# A nanobody against a bacterial plasmid stabilization system protein

The binder covers a patch of a bacterial plasmid stabilization system protein where strands display aromatic and aliphatic side chains. Beside them lie a short loop with an acidic residue and the end of the target chain. All structures and binding outcomes described here are computational predictions, and none comes from an assay.

Target sequence: MKSIIIHEDAEAELWHAVDFYEDKVPGLGLDFEKSIRIALSSVQEAPKRWPKSKNGARRLLLDRFPFAIFYIEYTDFIWVIAFAHTSRKPFYWKKRIF

Starting nanobody: QVQLQESGGGLVQPGGSLRLSCAASGDISNIKALGWYRQSPGKQRELVATIVGGGNILHVYSVKGRFTISRENAKNAWYLQMNSLKPEDTGVYYCHAEDTNEEQSWGQGTQVTVSS

Predicted structure:
Amino acid sequence: MKSIIIHEDAEAELWHAVDFYEDKVPGLGLDFEKSIRIALSSVQEAPKRWPKSKNGARRLLLDRFPFAIFYIEYTDFIWVIAFAHTSRKPFYWKKRIF
Amino acid sequence: QVQLQESGGGLVQPGGSLRLSCAASGDISNIKALGWYRQSPGKQRELVATIVGGGNILHVYSVKGRFTISRENAKNAWYLQMNSLKPEDTGVYYCHAEDTNEEQSWGQGTQVTVSS
């Protein structure tokens, strides 16, 4: 399976979301992180399963949380470019890849 | 179709430095990743450093802080500056490009030997 590499701004988004949910309910941040780990494993198992936009990024929407994972597949790794709350402006992360 | 040619390898003492160069020719308009791989004796080829979208640089952890990848668009070239070289850095270094169609291009390889 291809390794996962996470953009530094995406990593910050992940950390902030974990803290946000943990502040709302003890343990909810851990549930969010677990949902992210499961989703990333699914991307590693089938990187081409989710549709690619014209910008080259693919989007996986989480089941239990209003977040999407945006990533780009390369031959030897998967580059995660955003952990995006679904209320955010579409393609706000675009300059990370251009 | 992209054609790649490396240069700059050689023999160097531990702690020394080398600068590898990769010259690209052909149609480079659709390259989405460019960089360097290496192959140590008896091992598989591994990623060393790559430049991806937006100029983002990805390194393997073992070379972070010692190696610097750079790109010179005017010359269709990219470089690997290797500092603080160690014997475990010994190997054949290949420049690499991947285009938007997932087609890869490889150079012929240049030998780097770090030995006292």

Residues are numbered sequentially along each chain, without an antibody numbering scheme. On the target, Ile5, Phe77 and Trp79 form the strand surface, Tyr74, Thr75 and Asp76 form the loop, and Arg96 and Ile97 lie near the C-terminus. The nanobody meets this patch with its three CDR loops and part of its framework. Each design is made from the current lead and compared with it, beginning with the starting nanobody.

## CDR2 and the target's C-terminal end

The first design combines G54P and N56R in CDR2 and is computed to be unfavorable. In the current lead, binder Gly54 forms a backbone-to-backbone hydrogen bond with target Ile97. Binder Asn56 rests against target Trp79 and hydrogen-bonds to His7 and the backbone of Arg96. Proline restricts the backbone and lacks an amide hydrogen, while arginine is much longer than asparagine. Either could disturb this arrangement, but the variant has no reliable pose to inspect.

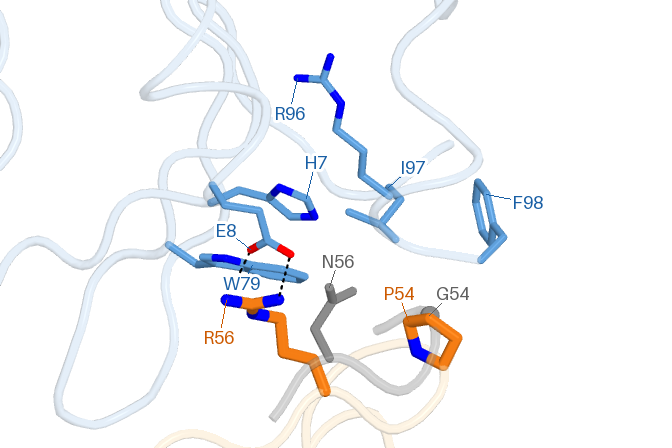
G54P and N56R near target His7, Trp79, Arg96 and Ile97, with old side chains in gray, new ones in orange and target residues in blue. Each close-up shows one of several predicted models, with close polar atoms joined by dashes; the discussion ignores those that don't recur across predictions.

With N56D alone, predicted affinity decreases, and the binding geometry becomes uncertain. Aspartate has nearly the shape of asparagine, but it is charged and its side chain cannot donate a hydrogen bond. This suggests that the site beside target Trp79 and Arg96 prefers a neutral donor.

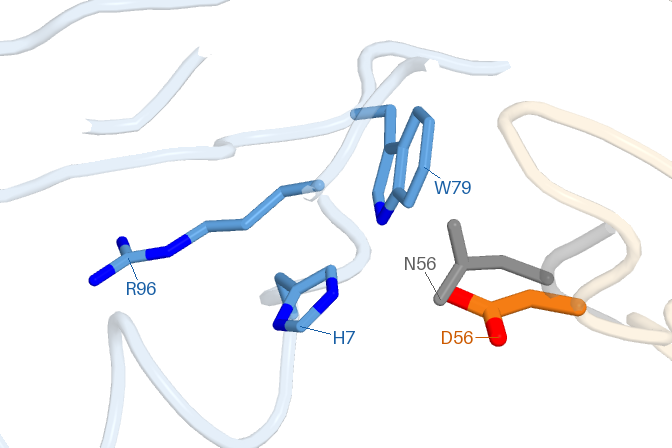
N56D with target His7, Trp79 and Arg96.

Pairing N56A with E98Q in CDR3 is expected to hurt. Alanine removes the hydrogen-bonding amide of binder Asn56. Glutamine neutralizes binder Glu98, which lies against target Tyr74 and hydrogen-bonds to both the side chain and backbone of Thr75. No dependable complex emerges, and the two effects cannot be separated.

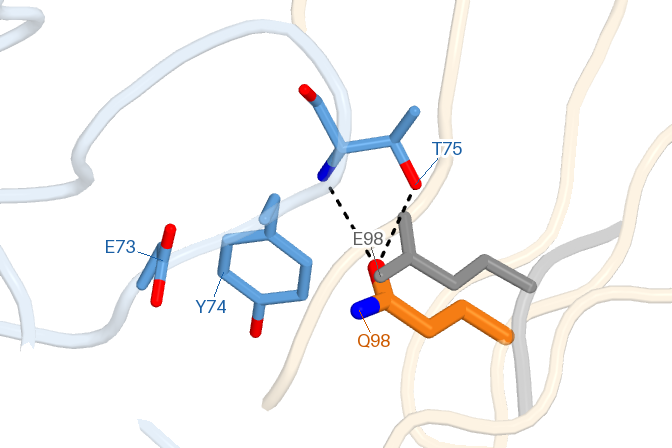
E98Q with target Glu73, Tyr74 and Thr75.

The predicted effect of G54Y is negative. Glycine permits backbone angles that other residues adopt poorly, which may be what lets CDR2 approach target Ile97. A bulky ring could also crowd that approach, although the variant cannot be placed well enough to tell.

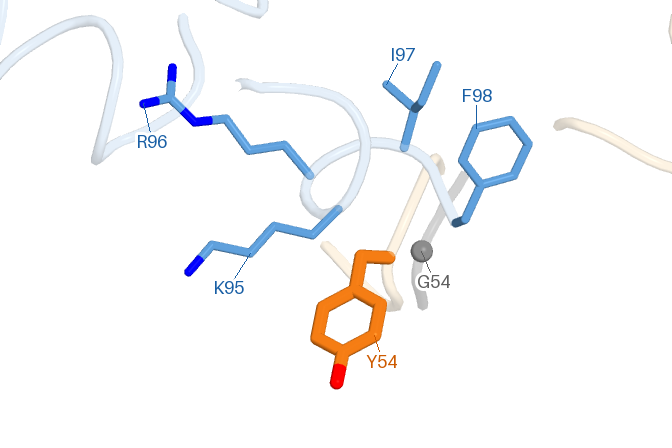
G54Y beside target Lys95, Arg96, Ile97 and Phe98.

## CDR1 and its neighboring loops

K32L and A33S, both in CDR1, are together computed to be unfavorable. Binder Lys32 hydrogen-bonds to the backbone of target Glu73, and both original residues touch target Tyr74. Leucine has no side-chain donor, and serine puts a hydroxyl where a methyl group met a ring. Both are plausible costs, though the new contacts are unresolved.

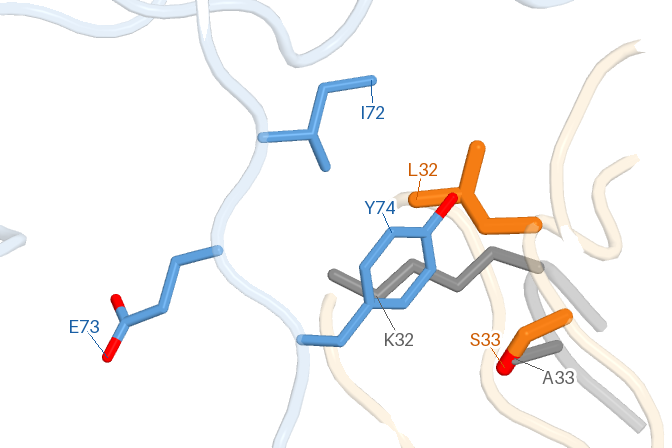
K32L and A33S with target Ile72, Glu73 and Tyr74.

I28L, also in CDR1, leaves predicted affinity about unchanged. Neither side chain keeps a contact with the target, so exchanging these similar hydrophobic residues probably matters little. The starting nanobody remains the current lead.

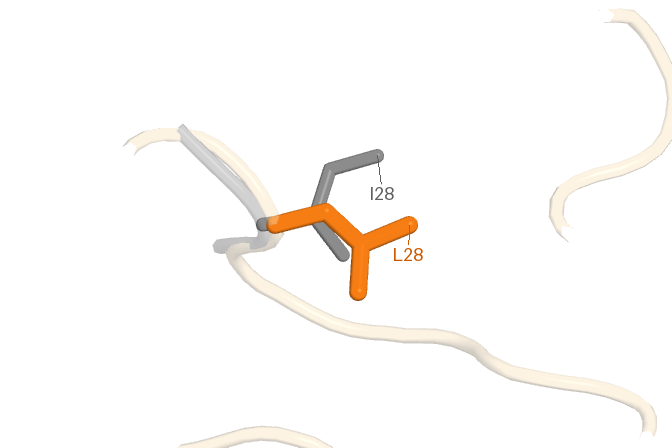
I28L, with no target residue close enough to draw.

When N56W in CDR2 is combined with E98N in CDR3, predicted affinity decreases. Tryptophan may be too large for the space beside target His7 and Trp79, and asparagine may be too short to reach target Thr75 as glutamate does. There is no trustworthy pose to distinguish these explanations.

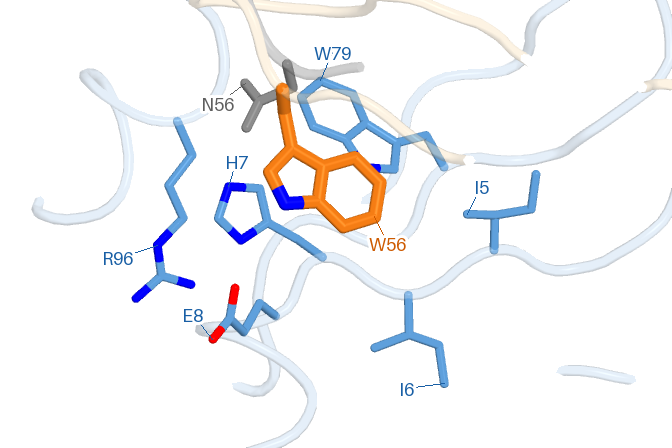
N56W among target Ile5, His7, Trp79 and Arg96.

The CDR2 pair G53D and N56A has a negative predicted effect and leaves the binding mode unclear. Binder Gly53 only grazes target Tyr74, Trp79 and the C-terminal residues, so aspartate might force a charge into a tight, largely nonpolar space. Losing the Asn56 amide could also account for the result.

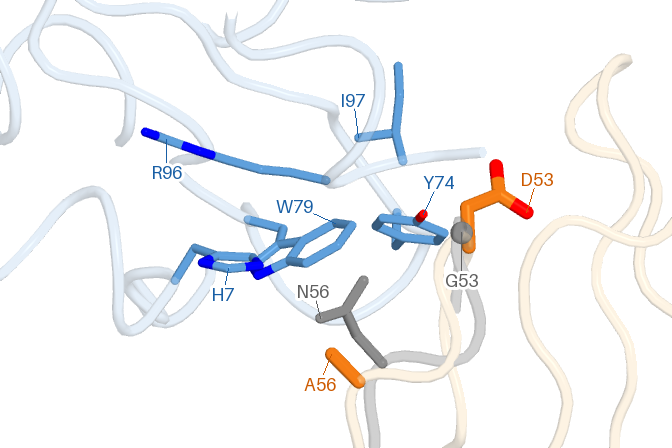
G53D and N56A with target His7, Tyr74, Trp79, Arg96 and Ile97.

Introducing G54D and N56D together is expected to hurt. Two acids might seem suited to the nearby target Lys95 and Arg96, yet the design finds no well-defined position. The original hydrogen bonds to this stretch of the target involve its backbone, so loop shape and hydrogen-bond donors may matter more than opposite charge.

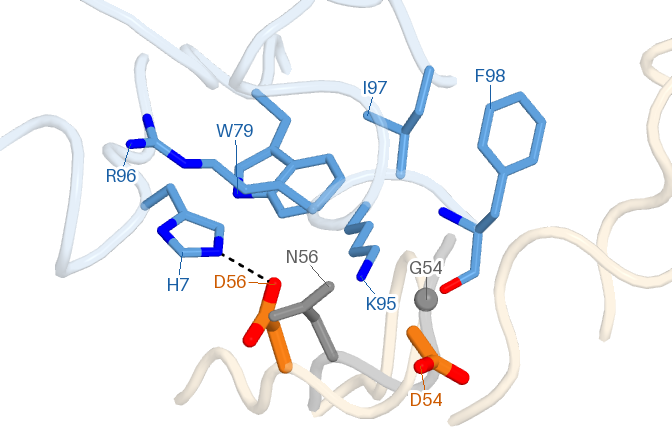
G54D and N56D near target His7, Trp79, Lys95, Arg96 and Ile97.

## The target loop from Tyr74 to Asp76

With K32R in CDR1 and Q104R in CDR3, predicted affinity increases. Binder Arg32 keeps the lysine's contacts with the target's Glu73 backbone and Tyr74. Binder Arg104 lies against target Thr75, as glutamine did, and adds a salt bridge to Asp76. Elsewhere, binder Glu98 loses its packing with target Tyr74, and binder Glu102 loses a salt bridge to target Lys48. The new charge pair is a plausible source of the gain, but neither substitution is tested alone. Both are carried forward in the current lead.

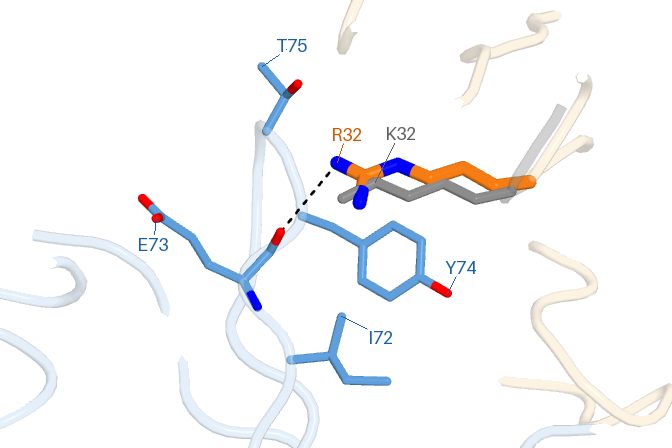
K32R with target Ile72, Glu73, Tyr74 and Thr75.

The next design adds I28L and A33Y in CDR1 and is computed to be favorable. Binder Ala33 reached only target Tyr74, whereas tyrosine also reaches Thr75 and Phe77. Leu28 makes no lasting contact and was neutral on its own earlier, so the ring's broader packing probably explains the gain. It comes even though binder Asn56 loses its hydrogen bond to target His7 and binder Arg104 loses its packing with Thr75. This design becomes the current lead.

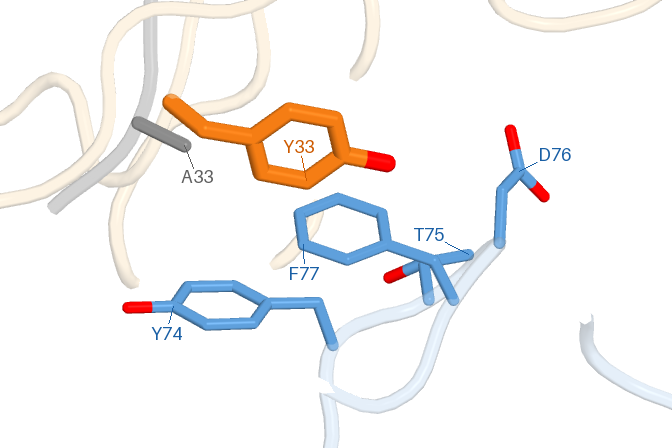
A33Y with target Tyr74, Thr75, Asp76 and Phe77.

The predicted effect of N30G is roughly neutral. This CDR1 position has no persistent partner on the target with either residue, and the substitution is not kept.

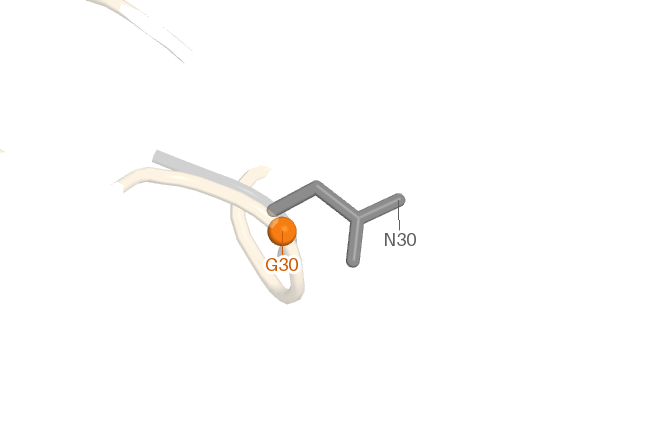
N30G, with no target residue near enough to show.

R104E is expected to hurt greatly. The salt bridge from CDR3 to target Asp76 gives way to two negative charges close together, and a new hydrogen bond from binder Tyr33 to Asp76 does not compensate. Because only one residue changes, this is good evidence that the charge at binder position 104 matters.

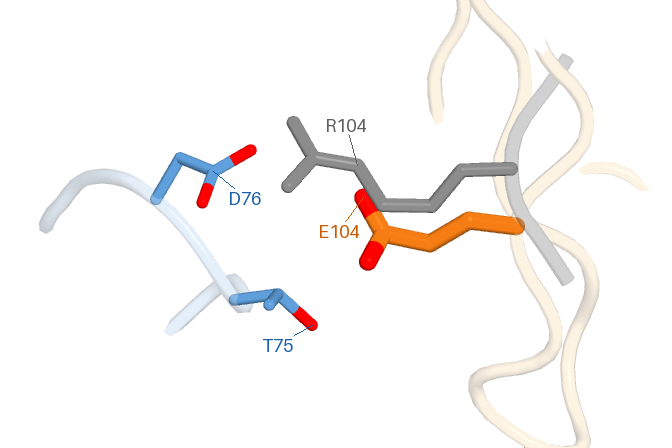
R104E beside target Thr75 and Asp76.

## CDR2 and the strand surface

With I57K in CDR2, predicted affinity increases sharply, and the design becomes the current lead. Neither isoleucine nor lysine holds a steady contact with the target, so the contacts do not explain the gain. Lysine may suit an exposed position or complement the acidic residues of the target at a distance, but both ideas are conjecture.

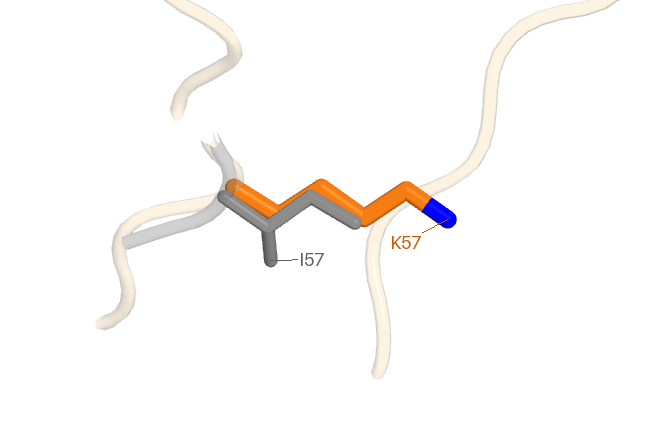
I57K, with no target residue within drawing range.

T50F in CDR2 together with E98Y in CDR3 is computed to be strongly unfavorable. Binder Thr50 sits against target Phe77, and binder Glu98 still hydrogen-bonds to target Thr75. Large rings may overfill these sites, and tyrosine also removes the carboxylate. The variant has no reliable placement, so neither substitution can be singled out.

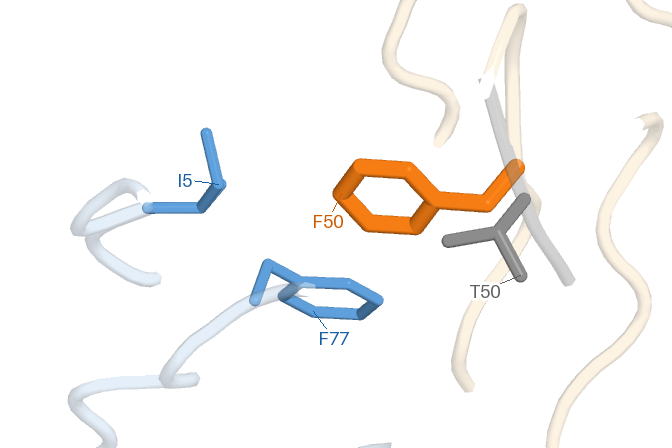
T50F with target Ile5 and Phe77.

For V52K in CDR2 with R104W in CDR3, the predicted effect is strongly negative. Binder Val52 nestles among target Tyr74, Phe77 and Trp79, where a lysine would probably have to bury its charge. Tryptophan, in turn, cannot replace the salt bridge to target Asp76. Both explanations rest on the current lead's contacts, since the variant's own pose is uncertain.

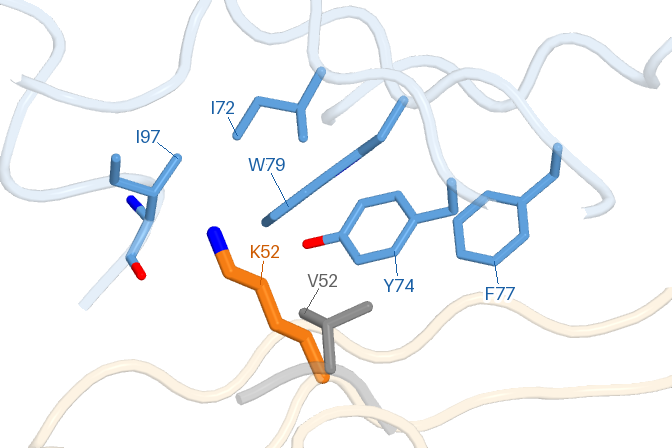
V52K laid onto the earlier design's pose, with target Ile72, Tyr74, Phe77, Trp79 and Ile97.

With Y33H in CDR1 and L58F in CDR2, predicted affinity decreases greatly. Binder His33 still meets target Tyr74 and Phe77, though with a smaller, more polar ring. Binder Leu58 spanned target Ile5, Phe77 and Trp79, whereas phenylalanine touches only Ile5, so a larger side chain need not cover more of the target. Binder Asn56 regains its hydrogen bond to target His7 and binder Arg104 its packing with Thr75, without offsetting the loss. Poorer hydrophobic packing is a likely cause, and either substitution could contribute.

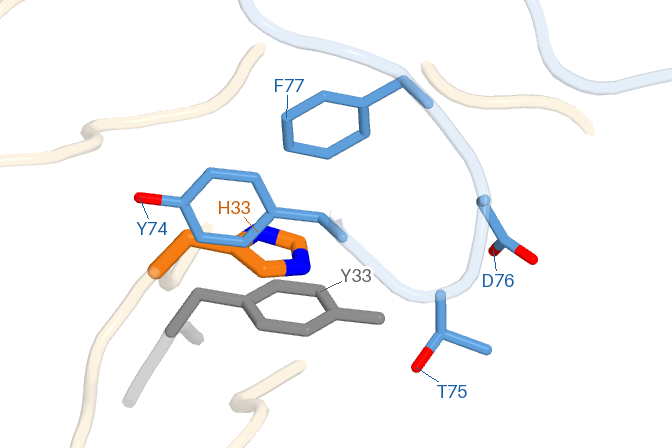
Y33H with target Tyr74, Thr75, Asp76 and Phe77.

## The whole interface

The best design overall carries I28L, K32R, A33Y, I57K and Q104R. Its predicted binding is far better than that of the starting nanobody, and its interface is modelled with confidence.

Final sequence: QVQLQESGGGLVQPGGSLRLSCAASGDLSNIRYLGWYRQSPGKQRELVATIVGGGNKLHVYSVKGRFTISRENAKNAWYLQMNSLKPEDTGVYYCHAEDTNEERSWGQGTQVTVSS

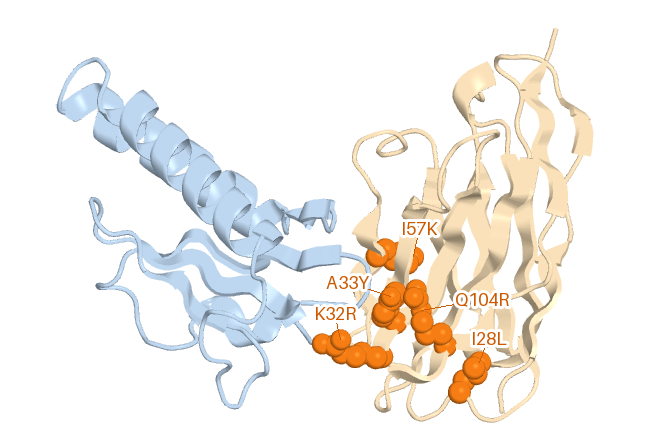
The final complex, with the target in pale blue, the binder in pale orange and side chains that differ from the start as orange spheres.

The predictions favor a binder that covers target Tyr74, Phe77 and Trp79 with closely fitted side chains. On the binder, that means tyrosine at position 33 alongside the smaller Leu47, Thr50, Val52 and Leu58.

Around this core, they favor specific polar partners. Binder position 104 is best served by a positive charge facing target Asp76, which also hydrogen-bonds to framework Tyr37. Binder Arg32 bonds to the backbone of target Glu73, binder Glu98 to target Thr75, and the small neutral amide of binder Asn56 to the backbone of target Arg96. Lysine is strongly preferred to isoleucine at binder position 57, although it has no steady partner.

The clearest things to avoid on the binder are an acid at position 56 or 104 and a bulky replacement for Gly54. Paired substitutions also argue, less directly, against a charge at 52 or 53, a large ring at 50 or 58, and replacing Glu98.